Minibinder variants against a Cupriavidus TetR family transcriptional regulator

The binder covers a mostly helical surface of a TetR family transcriptional regulator from Cupriavidus. Small residues in the middle of this surface leave room for nonpolar side chains, while arginines and acidic residues lie around them.

Target sequence: MNSPSGIEAPPARQRRKQSDRREEAERRILQSAMELVSEKGVTGTTLGEVGERAGYSRGLPAHHYGNKEGLLTALVGRIGRNFRAARNAAGPWRPGLDAILGVVGLYIDRAASHDCATRALYIMFTEAFVSGGALAVALDQFNCASLAYFEGHLRIGIRKQEIRADVDPVAESIVILGALRGISAQFLLGSPHANPAQVRDALVGTMARALRPDPTA

Starting binder sequence: GDADVDAAVATLYSDGSPSQEFIDFLSSLLNELFSAARAGDDKAVDALVKKFKKVMKKAKKKGADVVVVLLDFGGDEITKKEYKALMKVLEE

The predicted pose of the binder on its target:
């Protein structure tokens, strides 16, 4: 009744497991952290404020994550999970070239929506460039997961002869991710010079022409 | 090959789609690979890469492309050691 969850259950309802309450609290805390980082930056965001915004005590984020660095590290993971869920919902794509072009399009579409996750991610990157530490490690590991997706599908596409045999999968994965990150940063700074859908189509087209085997290329 | 590899591949549906048992087997095998990579156990990494390639080869004969499962296992964050181990599975 004075449960922290505040759930007003009918008498016949099943009680939620403790793991469900913990998952809900983590979701709300990380969502609030994402929003505050996107609004006020890393320096301007405090654990207490995150707790209050999430509808919990000022102390709950420290209980879950230890300190601000622990919270931000967990937030990087949440952003990655959210993108994977979006990828799964937008797919499935055939492994290889189709998956690369599909994810490229999805990435640009989400960046064009100015979601707070994208903004928070880039703010954390700039913080990590200066401060280093566990946040920089988490972002490097997030980056490696992104590169693994592209390098893996590049290698598959080459084996399937969908992608030119002379593509270096390691270098090309970095080029693809770099293009996505550079375009996203421009969207975050303001309206692009062109319609976001036109930018997405241009990037997808450029990648397809660069990657496909082409007798005239 | 390995009896557990044969058992896992036998769970593929006739159209080559993966059963939950096959997905669980691959997930467990990938976790072993990542654990060996984090530990710097190169011998274990090499053995697990060979085992993965056996699974991929046998699954492909039944029309299954297991790569989608492996790339989803890259997860949201992986270390450089885990990344290299995963690419060894795909590279050859």
């Amino acid at each position: 009744m004075n449960s922290p969850s505040g759930i007003e259950a009918p008498p016949a309802r099943q009680r939620r497991k403790q793991s469900d309450r913990r998952e809900e609290a983590e979701r709300r805390i990380l969502q609030s952290a994402m929003e505050l980082v996107s609004e006020k930056g890393v320096t301007g965001t405090t654990l207490g404020e995150v707790g209050e915004r999430a509808g919990y005590s000022r102390g709950l984020p420290a209980h879950h994550y230890g300190n601000k660095e622990g919270l931000l590290t967990a937030l990087v993971g949440r952003i990655g999970r959210n993108f994977r869920a979006a990828r799964n919902a937008a797919g499935p794509w055939r492994p290889g070239l189709d998956a690369i072009l599909g994810v490229v399009g999805l990435y640009i579409d989400r960046a064009a929506s100015h979601d707070c996750a994208t903004r928070a991610l880039y703010i954390m990157f700039t913080e990590a460039f200066v401060s280093g530490g566990a946040l920089a490690v988490a972002l490097d590991q997030f980056n490696c997961a992104s590169l693994a997706y592209f390098e893996g599908h590049l290698r598959i596409g080459i084996r399937k002869q969908e992608i030119r045999a002379d593509v270096d999968p390691v270098a090309e994965s970095i080029v693809i991710l770099g293009a996505l990150r550079g375009i996203s940063a421009q969207f975050l700074l303001g309206s692009p010079h062109a319609n976001p859908a036109q930018v997405r189509d241009a990037l997808v087209g450029t990648m397809a022409r660069a990657l496909r085997p082409d007798p005239t290329a | 090959g390995d009896a557990d590899v044969d058992a896992a591949v036998a769970t593929l549906y006739s159209d080559g789609s993966p059963s939950q048992e096959f997905i669980d087997f691959l997930s467990s095998l990938l976790n072993e690979l990542f654990s060996a990579a984090r530990a710097g156990d190169d011998k274990a990494v090499d053995a697990l890469v060979k085992k993965f390639k056996k699974v991929m080869k046998k699954a492909k004969k039944k029309g299954a492309d297991v790569v989608v499962v492996l790339l989803d296992f890259g997860g949201d964050e992986i270390t450089k050691k885990e990344y290299k181990a995963l690419m060894k599975v795909l590279e050859e």

The binder meets the target with helix 4, helix 5 and the loop between them. All structures and outcomes here come from computational prediction, and no binding has been measured. Each mutant is made from the best design so far and compared with it. Residues belong to the binder unless marked as the target's.

1. The mutant D76E, E77I, M87Q outperforms the starting design in silico. In the loop, Glu76 keeps the salt bridge to target Arg84, and Ile77 replaces a charge with a nonpolar group against target Gln141 and Phe142. On helix 5, Gln87 gives up methionine's contact with target Ala148 but hydrogen-bonds to target Glu151. A better match to the phenylalanine may help, though no change is isolated. All three are carried forward.

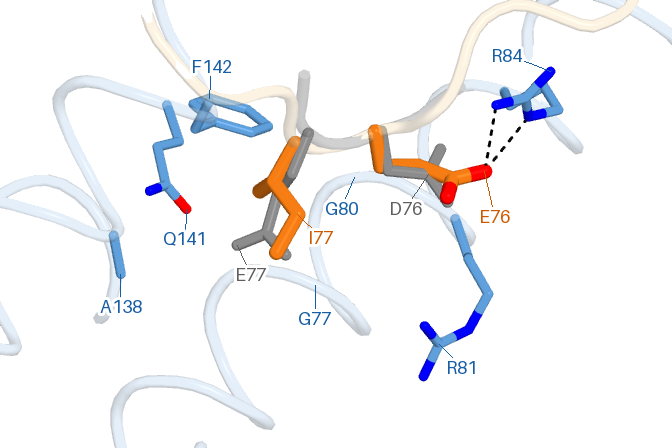
D76E and E77I near target Arg84, Gln141 and Phe142, with old side chains in gray, new ones in orange and target residues in blue. These views use one predicted model apiece and draw its polar contacts as dashes; the description keeps to bonds found in a majority of the models.

2. With F73Q, E76D and Y83R, predicted affinity decreases sharply, and the binder cannot be placed reliably. Phe73 only grazes target Arg84, the salt-bridge partner of Glu76. Tyr83, however, lies against target Cys144, Leu147 and Ala148 and hydrogen-bonds to target Glu151, so a charge on that nonpolar patch is a plausible cause.

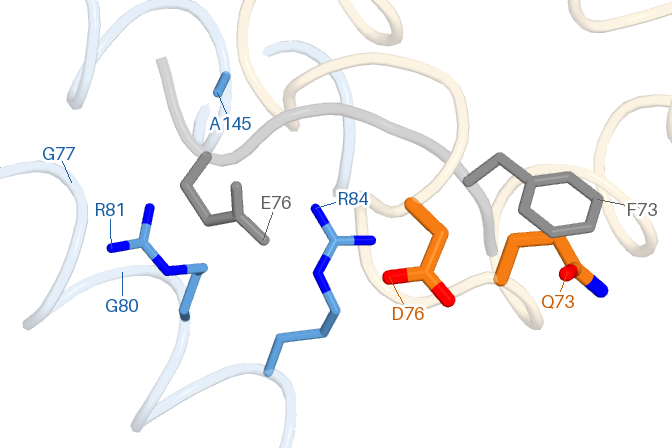
E76D and F73Q overlaid on the earlier pose, near target Arg81 and Arg84.

3. E92L increases predicted affinity and is kept. The terminal Glu92 makes marginal contact with target Arg159, and leucine has no stable contact at all, so the contacts do not explain the gain.

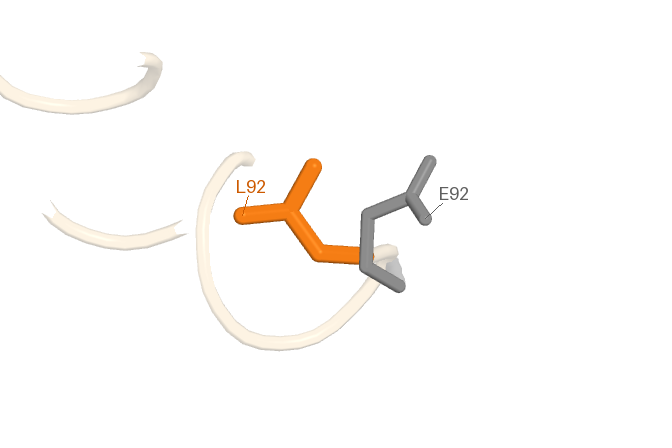
E92L, with no target residue near enough to draw.

4. Combining L71I, I78M and Y83M gives a mutant that underperforms in silico and is set aside. Ile71 still meets target Tyr149, Gly152 and His153. Met78 keeps the backbone hydrogen bond to target Gln141 but trades target Cys144 for Ala148. Met83 preserves the nonpolar contacts of tyrosine but has no hydroxyl for target Glu151, which may account for part of the loss.

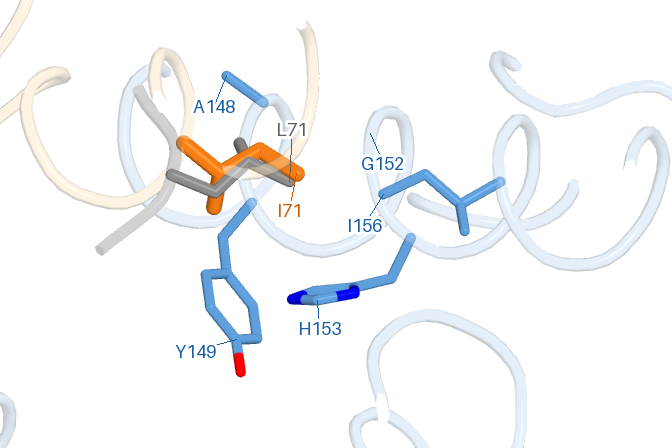
L71I beside target Tyr149, Gly152 and His153.

5. Predicted affinity decreases greatly with E76S and K80Y, and no dependable binding mode emerges. Glu76 pairs with target Arg84, and Lys80 on helix 5 with target Asp140. Neutral replacements can form neither salt bridge, which probably leaves the loop poorly anchored.

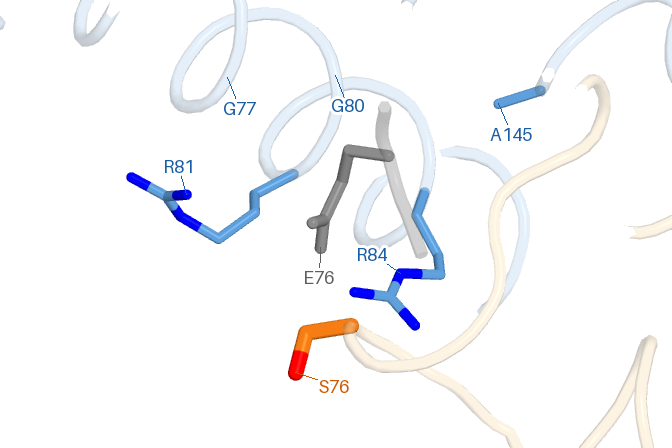
E76S overlaid on the earlier pose, near target Gly80, Arg81 and Arg84.

6. E76D alone leaves predicted affinity about the same. The shorter acid still pairs with target Arg84 and touches target Gly80 and Arg81, suggesting that either length can deliver the charge. Glu76 stays.

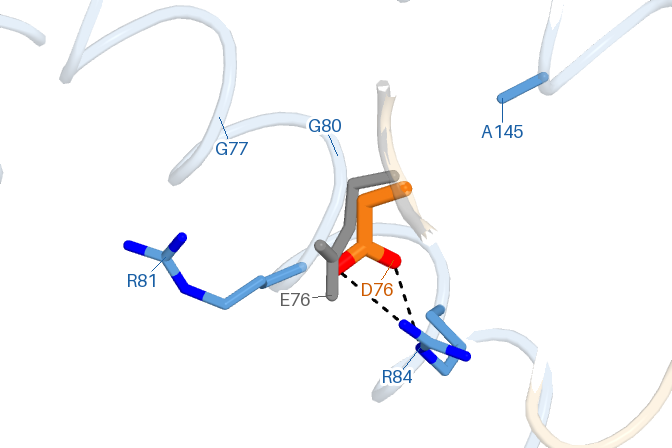
E76D beside target Gly80, Arg81 and Arg84.

7. The mutant G74W, Q87H, E91Y underperforms by a wide margin in silico. Its placement is uncertain, so new contacts cannot be read. Beforehand, Gly74 and Glu91 only brush target Arg84 and Arg155, respectively. Tryptophan may restrict a loop shape that glycine allows, and histidine may not reproduce the hydrogen bond from Gln87 to target Glu151.

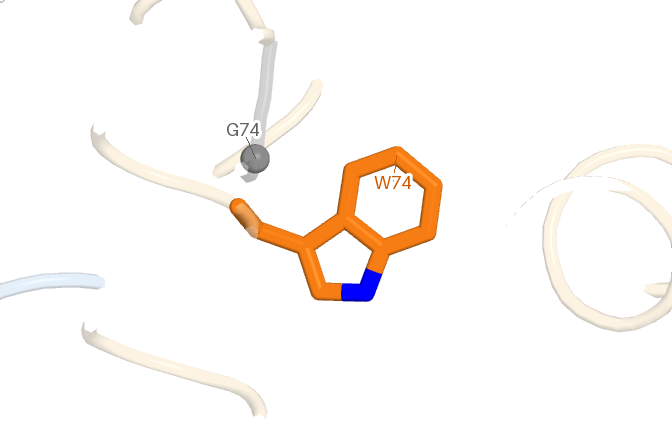
G74W overlaid on the earlier pose, with no target residue near enough to draw.

8. L71K with L86S brings a large decrease in predicted affinity, with no settled pose. Leu71 on helix 4 rests against target Tyr149, Gly152 and His153, where lysine would probably bury a charge. Leu86 scarcely reaches target Ala148, but serine could weaken helix 5.

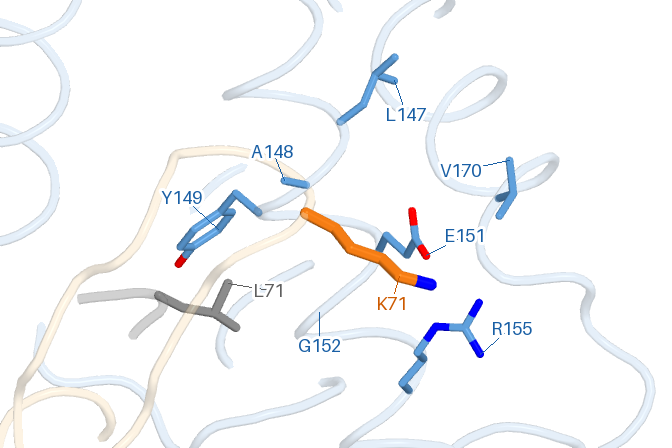
L71K overlaid on the earlier pose, near target Tyr149, Glu151 and Gly152.

9. Together, D65F, I77T and I78E underperform severely in silico, and the docking becomes unreliable. Asp65 is peripheral, near target Ile156. Ile77 covers target Gln141 and Phe142, and Ile78 covers target Cys144 and Ala145, so making both more polar likely removes much of the loop's hydrophobic grip.

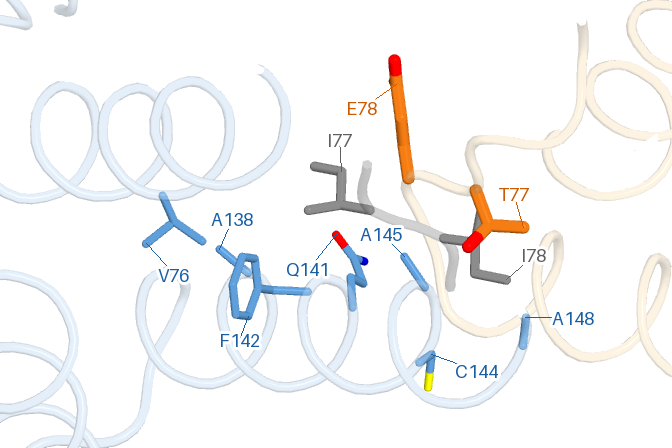
I78E and I77T near target Gln141, Phe142, Cys144 and Ala145.

10. For L71I plus L90A, predicted affinity decreases steeply, and no pose can be trusted. Leu90 on helix 5 lies against target Glu151 and Gly152, a surface that alanine may be too short to cover. Ile71 keeps leucine's contacts in mutant 4, which points toward L90A, although both changes may contribute.

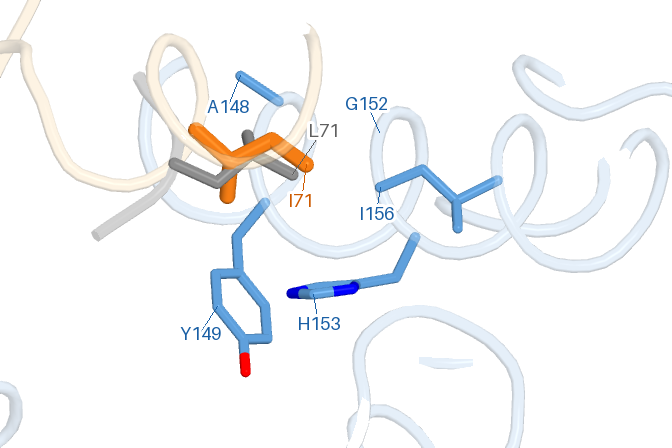
L71I near target Tyr149, Gly152, His153 and Ile156.

11. The pair D72M and I78Y strongly underperforms in silico, leaving the binder's position unresolved. Asp72 only skims target Arg84 and Arg87. Ile78 sits where the two backbones hydrogen-bond, and a tyrosine ring may be too bulky for so close an approach.

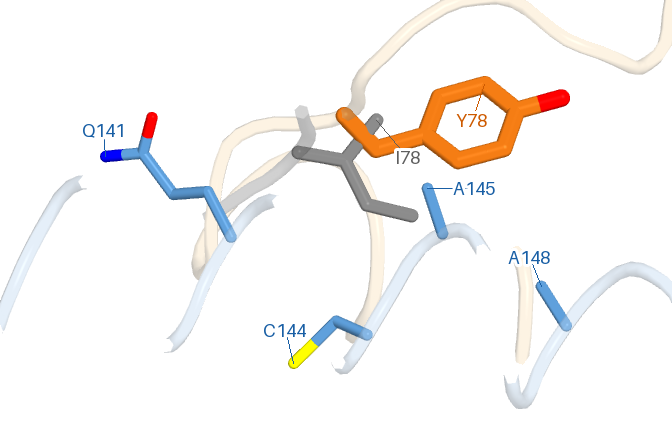
I78Y beside target Gln141, Cys144 and Ala145.

12. E76Q and I78M decrease predicted affinity greatly and yield no well-defined complex. Glutamine has about the reach of glutamate but lacks the charge that pairs with target Arg84. Met78 still allows a pose in mutant 4, so the lost charge is a reasonable suspect, perhaps compounded by altered packing at target Cys144.

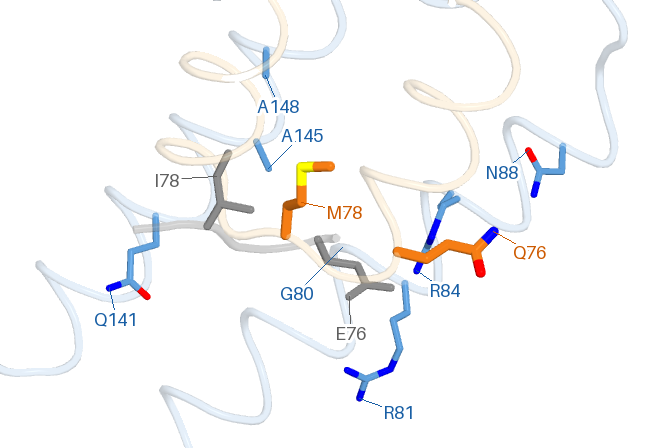
E76Q and I78M overlaid on the earlier pose, near target Arg84, Gln141 and Ala145.

13. With L71Y, E76Y and E91H, the binder underperforms heavily in silico and has no reliable placement. Tyr71 may crowd target Gly152 and His153, while Tyr76 cannot form the salt bridge to target Arg84. Glu91 has only a glancing contact with target Arg155 to lose.

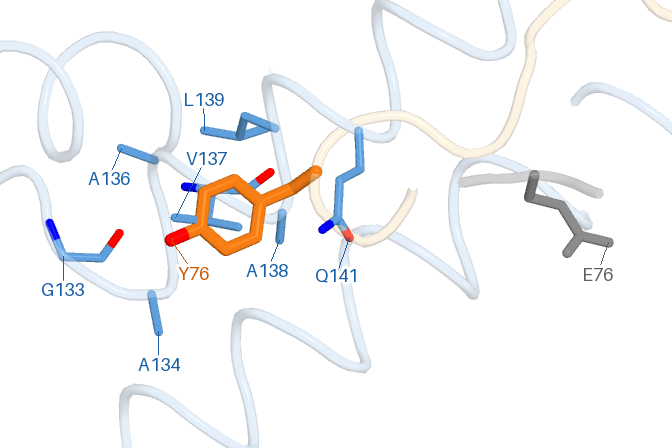
E76Y overlaid on the earlier pose, with target Val137, Ala138 and Gln141.

14. Predicted affinity decreases sharply for E76D with L90E, and the pose is uncertain. Because E76D alone makes little difference, L90E is the likely cause. It would replace leucine's packing against target Glu151 and Gly152 with a negative charge next to another acid.

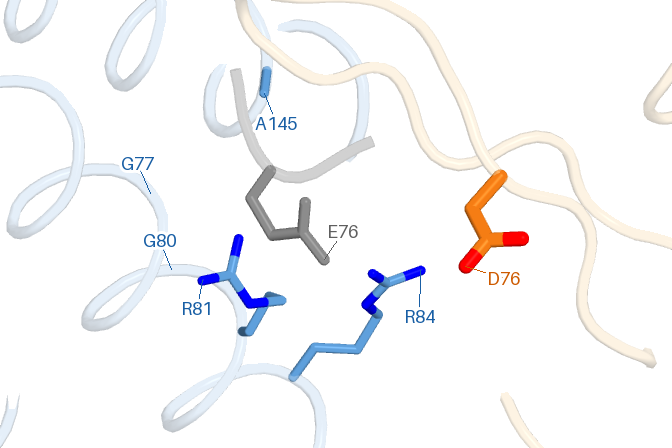
E76D overlaid on the earlier pose, near target Gly80, Arg81 and Arg84.

15. V68A with Q87R outperforms the best design so far in silico, and both are carried forward. Ala68 on helix 4 retains valine's contact with target Pro95. The binder's Arg87 forms a salt bridge with target Glu151 in place of glutamine's hydrogen bond, and it reaches target Val170. These gains may outweigh the nearby like charge of target Arg155, though V68A could also contribute. Backbone hydrogen bonds also appear from Asp72 to target Arg87 and from Leu90 to target Arg159.

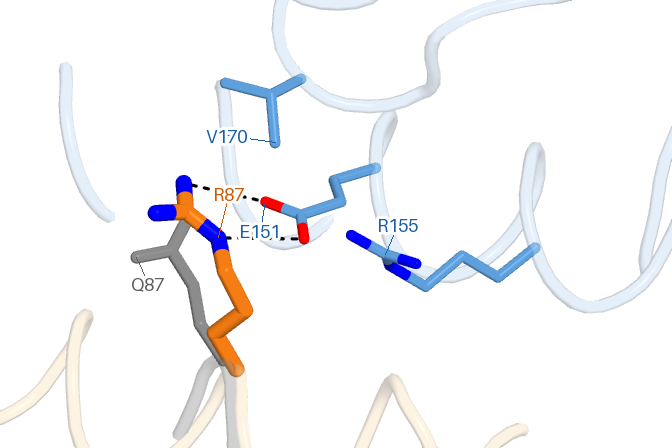
Q87R among target Glu151, Arg155 and Val170.

16. G75P and E76D cause a large decrease in predicted affinity. Gly75 had lightly touched target Ala145, and Glu76 had paired with target Arg84. Now the binder shifts, neither position holds a stable contact, and Lys80 loses its salt bridge to target Asp140. Since aspartate is tolerated in mutant 6, proline probably distorts the loop.

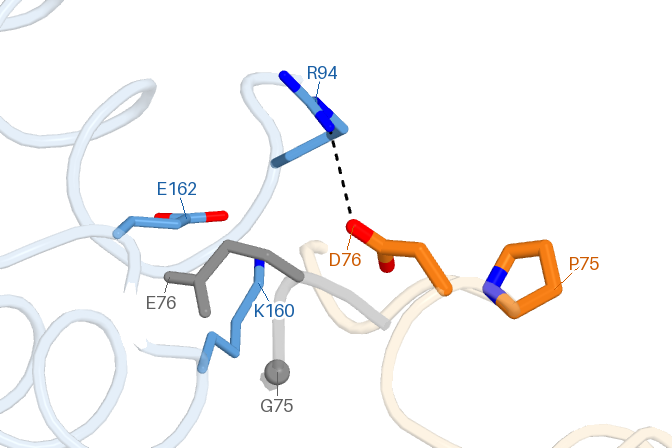
E76D and G75P, with the old binder overlaid on the new pose, near target Arg94, Lys160 and Glu162.

17. The mutant S35A, G75P, L90K greatly underperforms in silico. Position 35 on helix 2 has no stable target contact before or after, and Pro75 only grazes the target. Lys90 hydrogen-bonds to the backbone of target Ala148 but loses leucine's contact with target Glu151 and its backbone bond to target Arg159. Those losses, a stiffer loop or both may be responsible.

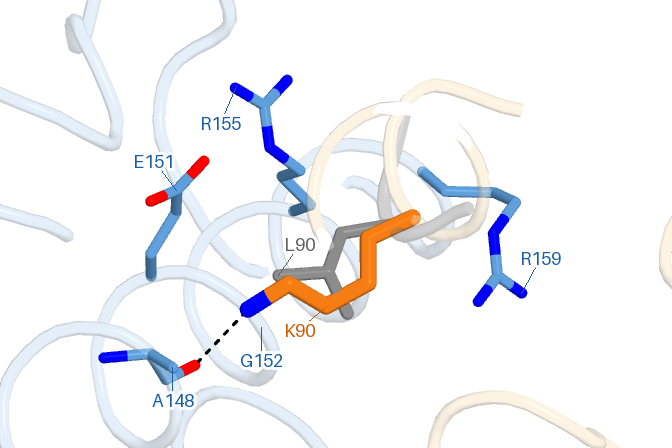
L90K near target Ala148, Glu151, Gly152 and Arg159.

18. With E76N and I78T, predicted affinity decreases steeply. Asn76 makes only faint contact with target Arg84, with no salt bridge. Thr78 loses the backbone hydrogen bond to target Gln141 and the packing against target Cys144 and Ala145, and Ile77 also slips off target Gln141. The loop appears to loosen when it loses both charge and nonpolar bulk.

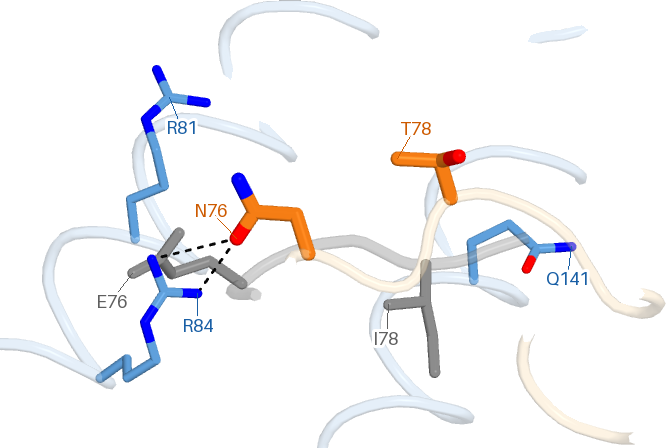
E76N and I78T, with the old binder overlaid on the new pose, near target Arg81, Arg84 and Gln141.

Mutant 15 is the best design overall, differing from the start by V68A, D76E, E77I, M87R and E92L. It far outperforms the starting design in silico, and its interface is predicted with confidence.

Final binder sequence: GDADVDAAVATLYSDGSPSQEFIDFLSSLLNELFSAARAGDDKAVDALVKKFKKVMKKAKKKGADVVAVLLDFGGEIITKKEYKALRKVLEL

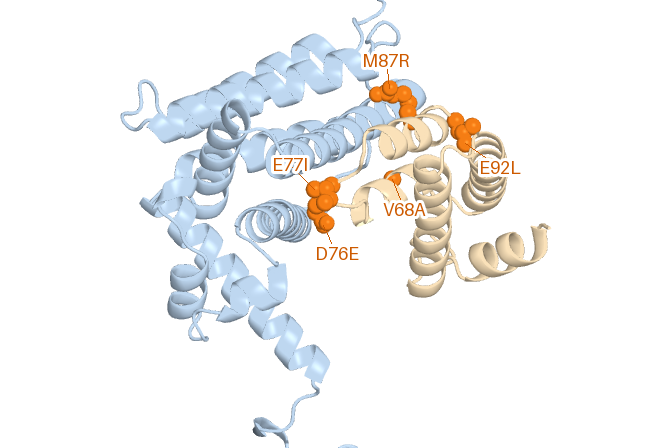
The final complex, with the target in pale blue, the binder in pale orange and side chains that differ from the start as orange spheres.

Against this target, the predictions favor a nonpolar center: Leu71 against target Tyr149, Gly152 and His153, isoleucines at 77 and 78 over target Gln141, Phe142, Cys144 and Ala145, and Leu90 beside target Gly152. Tyr83 offers both a ring for target Leu147 and Ala148 and a hydroxyl for target Glu151, while alanine suffices at 68. Around this center they favor complementary charges: either acid at 76 for target Arg84, Lys80 for target Asp140, arginine at 87 for target Glu151, and Glu91 for target Arg155.

They disfavor a neutral residue at 76, proline or bulk at the loop glycines, charged or aromatic replacements at 71 and 78, and a small or charged residue at 90. Most of these preferences rest on changes made in combination, so they are less certain for any one position than for the interface as a whole.